Changing an antibody Fv against UPF0102 protein KU39_425

The target is KU39_425, a UPF0102 protein from Gammaproteobacteria, and the sequence shown may be a single domain of it. The site combines a helical face with a neighboring patch of strands and loops and the end of the chain.

Target sequence: MRTKGSDAERYALSYLKKQGLMLLQQNYSCRFGEIDLVMQEHTDLIFIEVRYRKSALFGSPAATVNYKKQQRIIKTARHYLSKLSHTPNCRFDVIAITGSLLEWIQDAFQV

The binder is an antibody Fv with the starting sequences: VH: EVQLVQSGAEVKKPGASVKVSCKASGYEFTFNKMHWVRQAPGQGLEWIGYIRPSNGNPTYARKFQGRVTMTADTSTSTVYMELSSLRSEDTAVYYCARLHNALYRGDNYWGQGTLVTVSS VL: DVQVTQSPSSLSASVGDRVTITCRSSQSVGDSLGIADLSWYLHKPGKAPQLLIYEVNYRASGVPDRFSGSGSGTDFTLTISSLQPEDFATYYCQQIIRRLVTFGQGTKVEIK

Here is the predicted structure of the unmutated complex.
């Protein structure tokens, strides 16, 4: 039996592959936190947070990643990048899923 | 090599606006914040804000809210900072810069500076 | 608003002297994960600022090892172990808290 989070990540990944992104890593973790998807578009590296809610709430907070979570994701991305010989161009995206509706927010937050 | 080239010096009257440009080269422009910092004569460095060219969203220091507008043109790799309702205390050298951050550690690239003089 | 105060505002020193500059912030610098975005710059008239130290104690590329940084929380220090002729300049600390940048007022280091 799959969890709702696991289903949402699979849905997001399938969608993003159809948009032309290539998967590099799933569920990357370190002592600072975790990143749901690490993907590539041409030479750009994209760190993706997948968020899921069963139904909508007014004010659309599912798409918003609070500052504390942003810092955990940024530091986890920094850990990922430390293994590379150089730092490629990077951005942070959010996939917000409410029920079956998917919203892709590119460049959702910055360092 | 990374270069930030700014527009030339400006002389303005109080109440006017000034728009300073910063053309970037030698790196991927769209994913890197561009900061603006100024130094008035005899004063220290003062941060004005930044813009991220990929989405055009700026963040401004509270002191400059309502008077500053930053924009980016990705087709020319150029950022702009416009300061309105100029006063004599806005006389300063204005710099665009790429600053250190958690991902691009040790970044330190500055434009040559643009002198803006506000006088009656 | 965050206030950042450097001490001293100016000092006179000779080549070979040990110089210590402090930076005090009205708010703690760093996040719950222990990384503090506190930097030190050297600035000379007519030139762009030059990064010396980032993240409290990392030297920027090409910066001599006589420059070192230390501190945590609200209190930070730049040390120049043996002042050289090219080190006479104004020094600024810079902090970033929640993506907002604040510079200290500067410390002018002059030749005695």
């Amino acid at each position: 039996m799959r969890t709702k989070g696991s289903d949402a990540e699979r849905y997001a990944l399938s969608y993003l592959k159809k948009q032309g992104l290539m998967l590099l890593q799933q569920n990357y973790s370190c002592r600072f936190g975790e990143i749901d998807l690490v993907m590539q578009e041409h030479t750009d590296l994209i760190f993706i947070e997948v968020r899921y809610r069963k139904s909508a709430l007014f004010g659309s907070p599912a798409a918003t990643v609070n500052y504390k979570k942003q810092q955990r994701i940024i530091k986890t991305a920094r850990h990922y990048l430390s293994k590379l010989s150089h730092t490629p161009n990077c951005r942070f995206d959010v996939i917000a899923i409410t029920g079956s509706l998917l919203e892709w927010i590119q460049d959702a937050f910055q360092v | 090599e990374v270069q930030l080239v700014q527009s030339g010096a400006e002389v303005k009257k109080p109440g006017a606006s000034v728009k300073v440009s910063c053309k970037a080269s030698g790196y991927e422009f769209t994913f890197n914040k561009m900061h603006w910092v100024r130094q008035a004569p005899g004063q220290g460095l003062e941060w004005i804000g930044y813009i991220r060219p990929s989405n055009g969203n700026p963040t401004y220091a509270r002191k400059f809210q309502g008077r500053v507008t930053m924009t980016a043109d990705t087709s020319t790799s150029t950022v702009y900072m416009e300061l309105s309702s100029l006063r004599s205390e806005d006389t300063a050298v204005y710099y665009c810069a790429r600053l250190h951050n958690a991902l691009y550690r040790g970044d330190n690239y500055w434009g040559q500076g643009t002198l803006v003089t506000v006088s009656s | 608003d965050v206030q950042v105060t450097q001490s001293p505002s100016s000092l006179s020193a000779s080549v070979g002297d040990r110089v210590t500059i402090t930076c005090r912030s009205s708010q703690s610098v760093g996040d719950s994960l222990g990384i503090a975005d506190l930097s030190w710059y050297l600035h000379k008239p007519g030139k762009a600022p030059q990064l010396l130290i980032y993240e409290v104690n990392y030297r920027a590329s090409g910066v001599p090892d006589r420059f070192s940084g230390s501190g945590s929380g609200t209190d930070f220090t730049l040390t120049i172990s043996s002042l050289q002729p090219e080190d006479f300049a104004t020094y600024y600390c810079q902090q970033i808290i929640r993506r907002l940048v604040t510079f200290g007022q500067g410390t002018k280091v002059e030749i005695k």

All structures and outcomes here are computed, so a gain or loss in binding is a prediction and has not been measured. Numbering runs sequentially along each chain and follows no antibody scheme. Binder residues are marked VH or VL. Each round makes a change to the parent, the best design so far.

In the starting model, CDR-H3 lies at the center of the site, where VH L103 rests against target R78, L81, F92 and V111. CDR-H1 and CDR-H2 cover the region around target N89, R91 and D107. The VL loops follow the helical face from target Y67 to R78, with salt bridges from VL D31 to target K75 and from VL E55 to target R78.

The first round makes VL I35G in CDR-L1, which is expected to reduce affinity. The isoleucine lies against target K75, whereas glycine keeps no steady contact. Lysine has a long hydrocarbon stem beneath its charge, and covering that stem is probably useful, although glycine may also loosen the loop. The parent is kept.

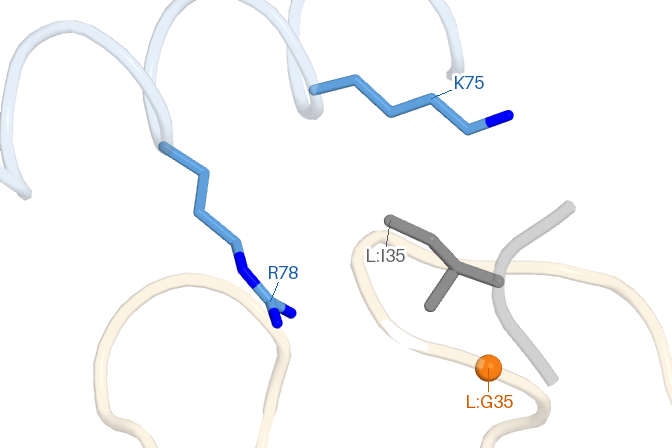
VL I35G beside target K75 and R78, with the old side chain in gray, the new one in orange and target residues in blue. Here and below, any dashes link polar atoms that lie close in one sampled model; the text follows the consensus of the predictions, so the two can differ.

VH Y104T, in CDR-H3, scores below the parent. Tyrosine leans on target T87 and hydrogen bonds to the backbone of target P88 and C90. Threonine also has a hydroxyl, but it appears too short to reach this loop and makes no lasting contact. Elsewhere, VH F31 loses target D44, and VL L33 trades target K75 for K68. The change is dropped.

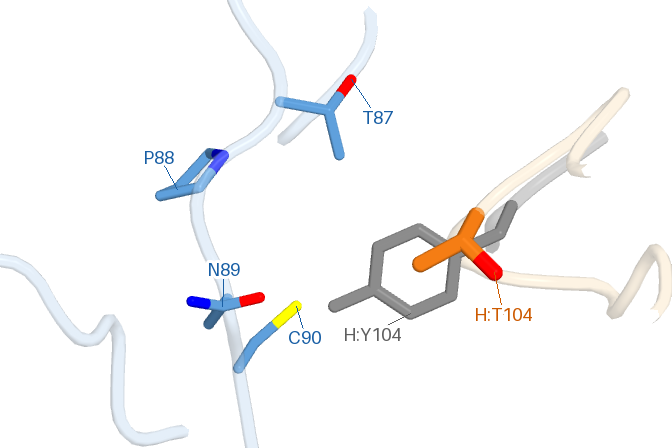
VH Y104T with target T87, P88, N89 and C90.

With VH L103Y, the design scores far below the parent and is set aside. Leucine occupies a largely nonpolar patch formed by target L81, F92, V111 and the stem of R78. The tyrosine variant cannot be placed reliably on the target, so there are no new contacts to read. A plausible inference is that a longer, rigid ring with a polar tip fits this patch poorly.

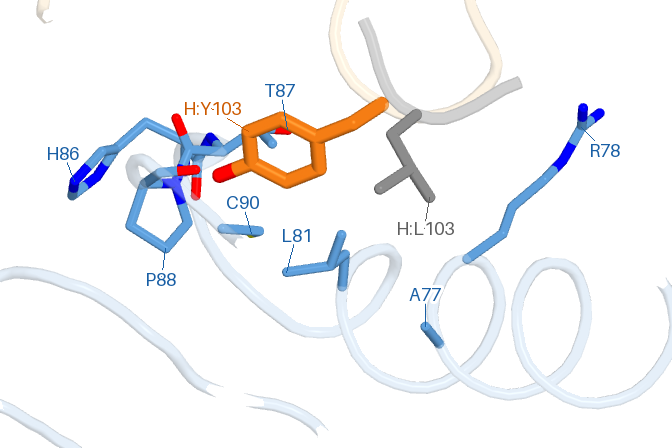
VH L103Y laid onto the parent's pose, near target A77, R78, L81 and H86 through P88.

VH Y104R is expected to enhance affinity. Like tyrosine, arginine rests on target T87 and hydrogen bonds to the backbone of target P88. It gives up the bond to target C90 but adds bonds to the backbone of T87 and to N89, while VH F31 loses its contact with target D44. A long, flexible side chain ending in several hydrogen bond donors suits exposed backbone carbonyls. Taken with the threonine result, this suggests that the position rewards reach as well as hydrogen bonding. This design becomes the parent.

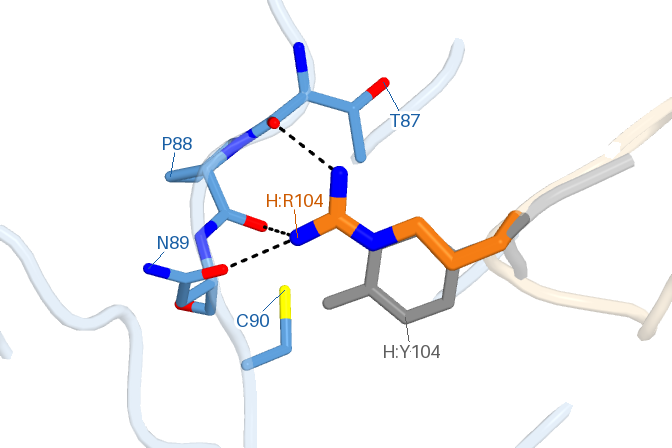
VH Y104R alongside the target segment from T87 to C90.

In CDR-L2, VL E55Q is expected to reduce affinity sharply. The glutamate forms a salt bridge with target R78, and with glutamine the model finds no dependable binding arrangement. Glutamine has nearly the same size and shape but no charge, which points to the negative charge as the important feature. VL E55 stays.

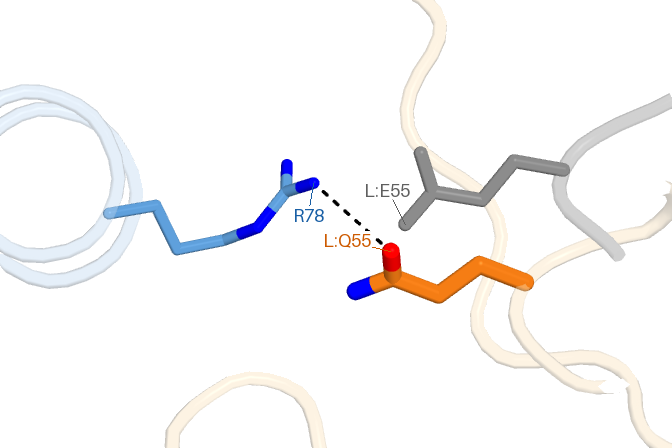
VL E55Q opposite target R78.

The next round tries VH L103W, which scores far below the parent. In this parent the leucine touches target A77 as well as R78, L81, F92 and V111. How the tryptophan variant would sit is uncertain. Tryptophan is largely hydrophobic, so nonpolar character alone seems insufficient, and its bulk is the likelier problem, as with tyrosine. The leucine is retained.

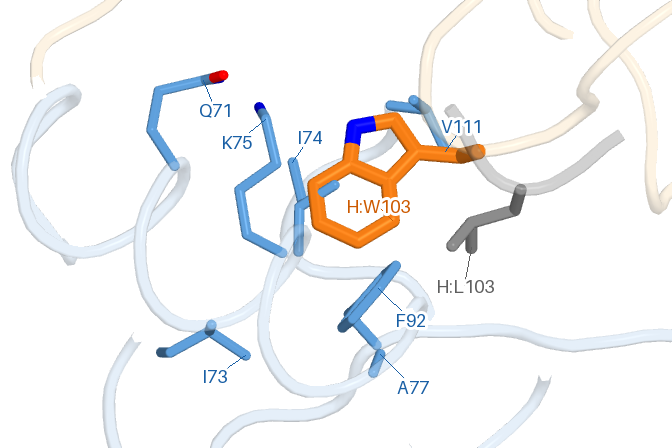
VH L103W overlaid on the parent's pose, among target residues including I74, A77, F92 and V111.

VH F31N, in CDR-H1, is expected to reduce affinity. The parent's phenylalanine lies against target R91 and D107, while asparagine only grazes target D44, N89, C90 and R91. An aromatic face can pack broadly against an arginine, and a small amide probably cannot replace that surface. VH R104 gains packing against target N89, but the change is not kept.

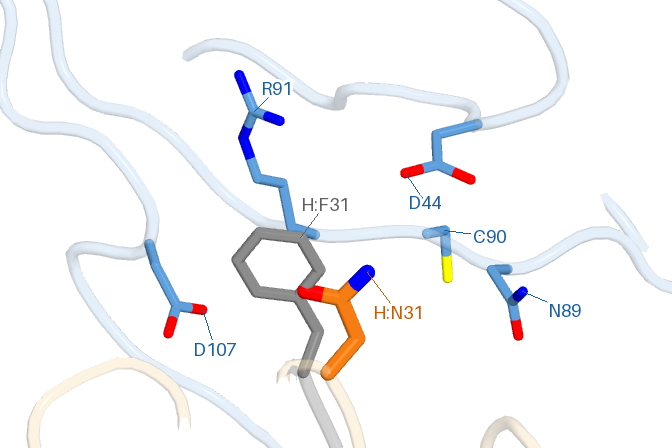
VH F31N with target D44, N89, C90, R91 and D107.

At the same position, VH F31R also scores below the parent. Arginine makes a salt bridge with target D44, but it gives up the ring's packing and brings its positive charge close to target R91. Where opposite charges sit side by side on a target, attraction to one can come with repulsion from the other. That repulsion and the lost packing may together outweigh the new bridge, and phenylalanine remains.

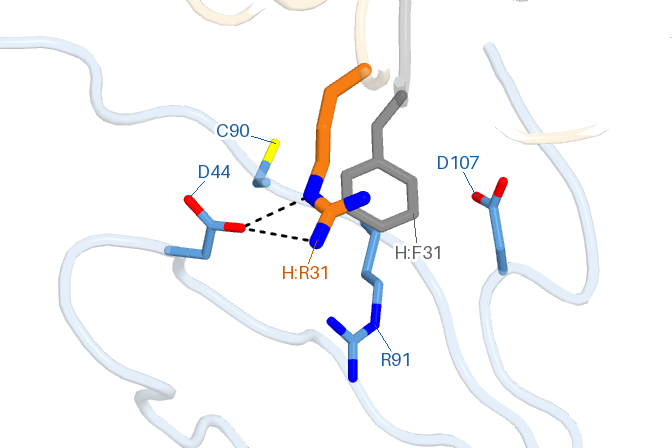
VH F31R near target D44, C90, R91 and D107.

Back in CDR-H3, VH R105H is expected to reduce affinity greatly. The arginine lies against target R78 despite their like charges, and the histidine variant yields no trustworthy model of the complex. The contacts do not readily explain so large a loss. Arginines can stack on one another, particularly with an acid nearby, and VL E55 may serve as that acid. A close pair of like charges is therefore not always a defect, and the parent keeps this one.

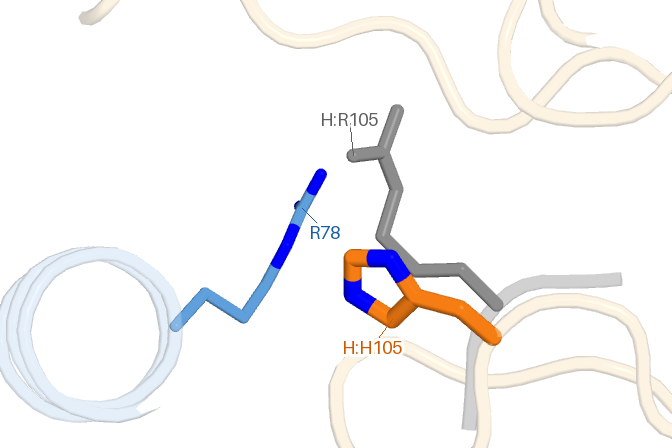
VH R105H next to target R78.

The change VH N101L, in the same loop, scores far below the parent and is discarded. Asparagine contacts V111, the last residue of the target sequence. Leucine might seem a natural partner for a valine, yet the variant has no reliable placement. The single contact does not account for this. Perhaps the small polar side chain helps shape CDR-H3, or perhaps leucine lacks room.

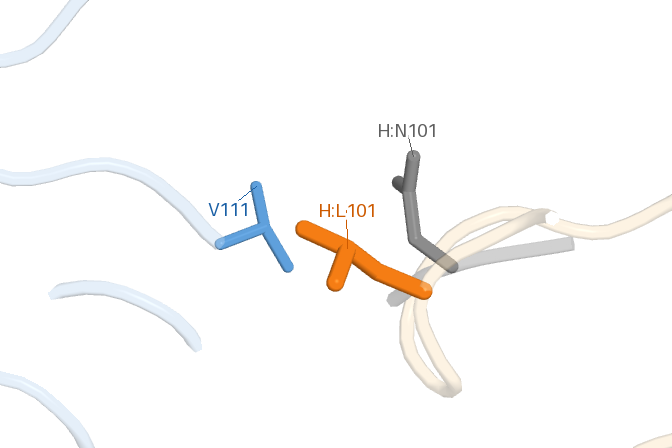
VH N101L superimposed on the parent's pose, beside target V111.

VH E28T, in CDR-H1, leaves predicted affinity essentially unchanged. Glutamate touches target N89 and sits near the like charge of target D44. Threonine removes that pairing, keeps the contact and adds a hydrogen bond to target N89, while VH L103 picks up target I74. These apparent gains bring no clear benefit, possibly because a surface hydrogen bond merely replaces one to water. The parent stands.

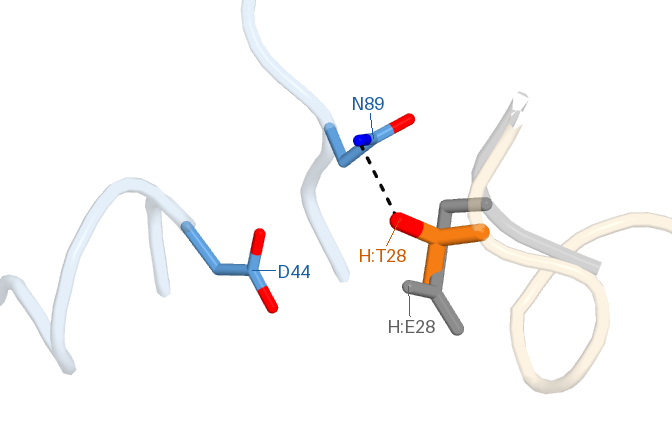
VH E28T with target D44 and N89.

VH L103Y returns, now in the parent carrying VH R104, and again scores far below it. The leucine's contacts with target A77, R78, L81, F92 and V111 give way to a complex that cannot be modelled with confidence. Because the result is the same with either neighbor at VH 104, the difficulty seems to belong to VH 103 itself. Leucine is kept.

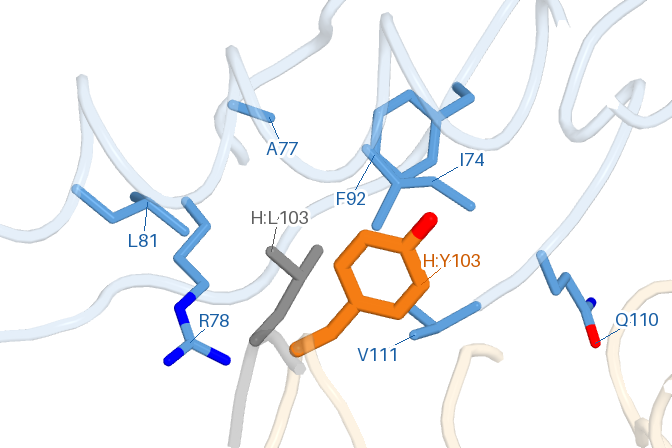
VH L103Y laid onto the parent's pose, with target residues including A77, R78, L81, F92 and V111.

In CDR-L3, VL R98M scores about level with the parent. Both arginine and methionine lie against target Y67. The tyrosine ring probably needs only a long side chain to rest on, with the charge contributing little. The change is not carried forward.

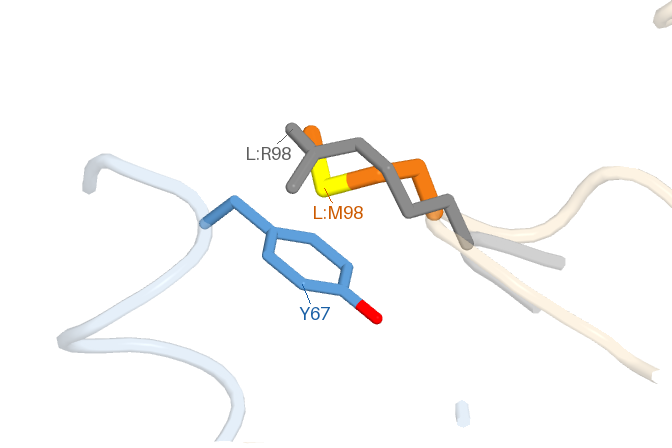
VL R98M against target Y67.

For VH F31I, a large reduction in affinity is expected. Isoleucine touches target N89 in place of the ring's contacts with target R91 and D107, and VL I35 gains a contact with target R78. Small polar, charged and branched nonpolar replacements have now all fallen short, which suggests that the flat ring is what matters. The contacts do not show why isoleucine costs the most. VH F31 stays.

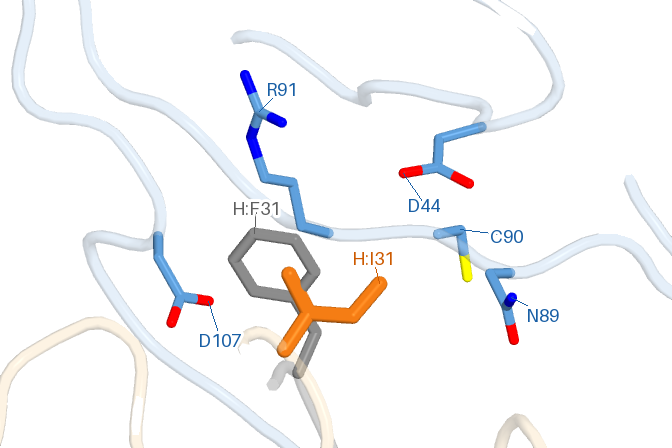
VH F31I among target D44, N89, C90, R91 and D107.

VH R52Y, in CDR-H2, scores above the parent. The arginine hydrogen bonds to the backbone of target D107 and rests on target Q110. Tyrosine keeps the contact with Q110, hydrogen bonds to D107 and also packs against it. Nearby, VH F31 gains contacts with target D44 and C90. The ring probably offers a firmer surface while still placing a donor near the aspartate, and it may help CDR-H1 settle. An acidic target residue does not necessarily call for a basic partner. This design becomes the parent.

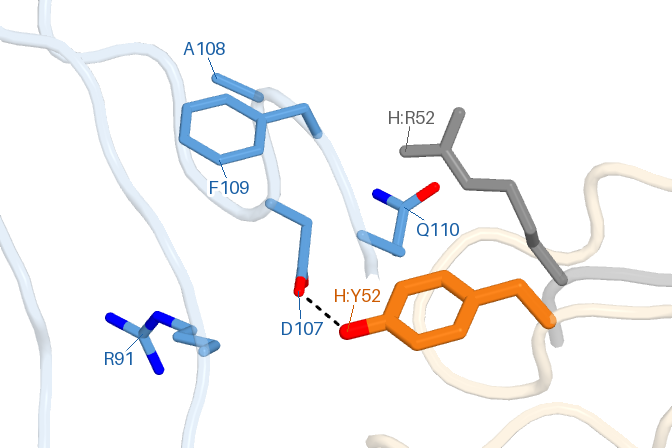
VH R52Y with target R91 and D107 through Q110.

VL E55S is expected to reduce affinity severely. Serine cannot form the glutamate's salt bridge with target R78, and the variant has no well-defined position on the target. Two neutral polar residues of different sizes now give the same result, which strengthens the inference that the charge is needed. The parent is unchanged.

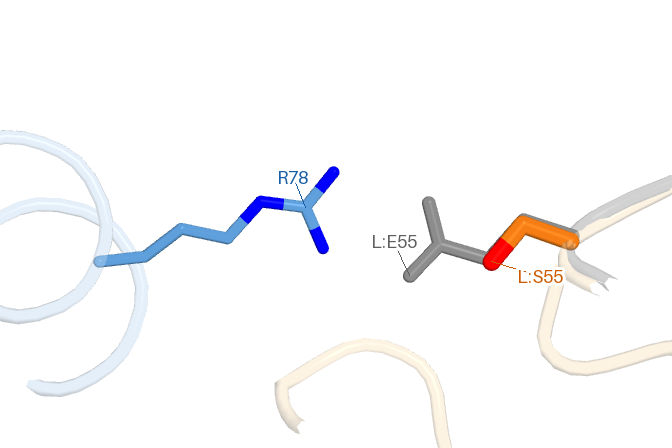
VL E55S placed on the parent's pose, facing target R78.

The best design overall carries VH Y104R and VH R52Y. It is expected to have higher affinity than the starting design, and its interface is predicted with moderate confidence.

Final sequences: VH: EVQLVQSGAEVKKPGASVKVSCKASGYEFTFNKMHWVRQAPGQGLEWIGYIYPSNGNPTYARKFQGRVTMTADTSTSTVYMELSSLRSEDTAVYYCARLHNALRRGDNYWGQGTLVTVSS VL: DVQVTQSPSSLSASVGDRVTITCRSSQSVGDSLGIADLSWYLHKPGKAPQLLIYEVNYRASGVPDRFSGSGSGTDFTLTISSLQPEDFATYYCQQIIRRLVTFGQGTKVEIK

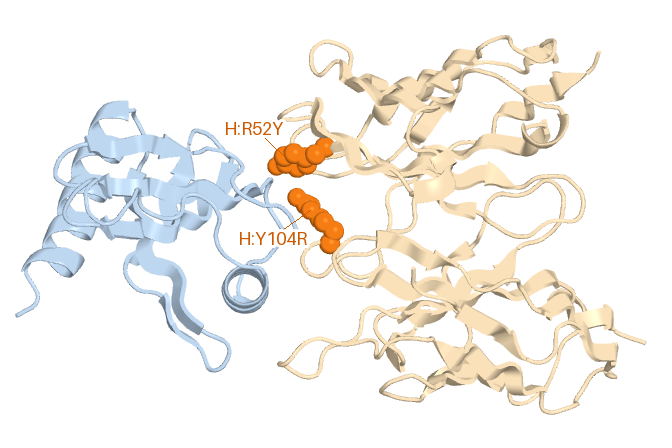
The whole final complex, with the target in pale blue, the binder in pale orange and the side chains from VH R52Y and VH Y104R as orange spheres.

The predictions favor a binder built around target R78 and the nonpolar patch beside it. That means leucine at VH 103, a negative charge at VL 55, arginine at VH 105 and asparagine at VH 101. Around this core, they favor a long hydrogen bond donor at VH 104, best supplied here by arginine, to reach the backbone of target T87 and P88. They also favor tyrosine at VH 52 against target D107 and Q110, phenylalanine at VH 31 against target R91, and a nonpolar side chain such as isoleucine at VL 35 over target K75. VH 28 and VL 98 appear more tolerant, though each is tested with only one alternative.

The changes to avoid, on these predictions, are bulky aromatics at VH 103, neutral residues at VL 55, histidine at VH 105, leucine at VH 101, loss of the ring at VH 31, and side chains too short to reach the target at VH 104 or VL 35.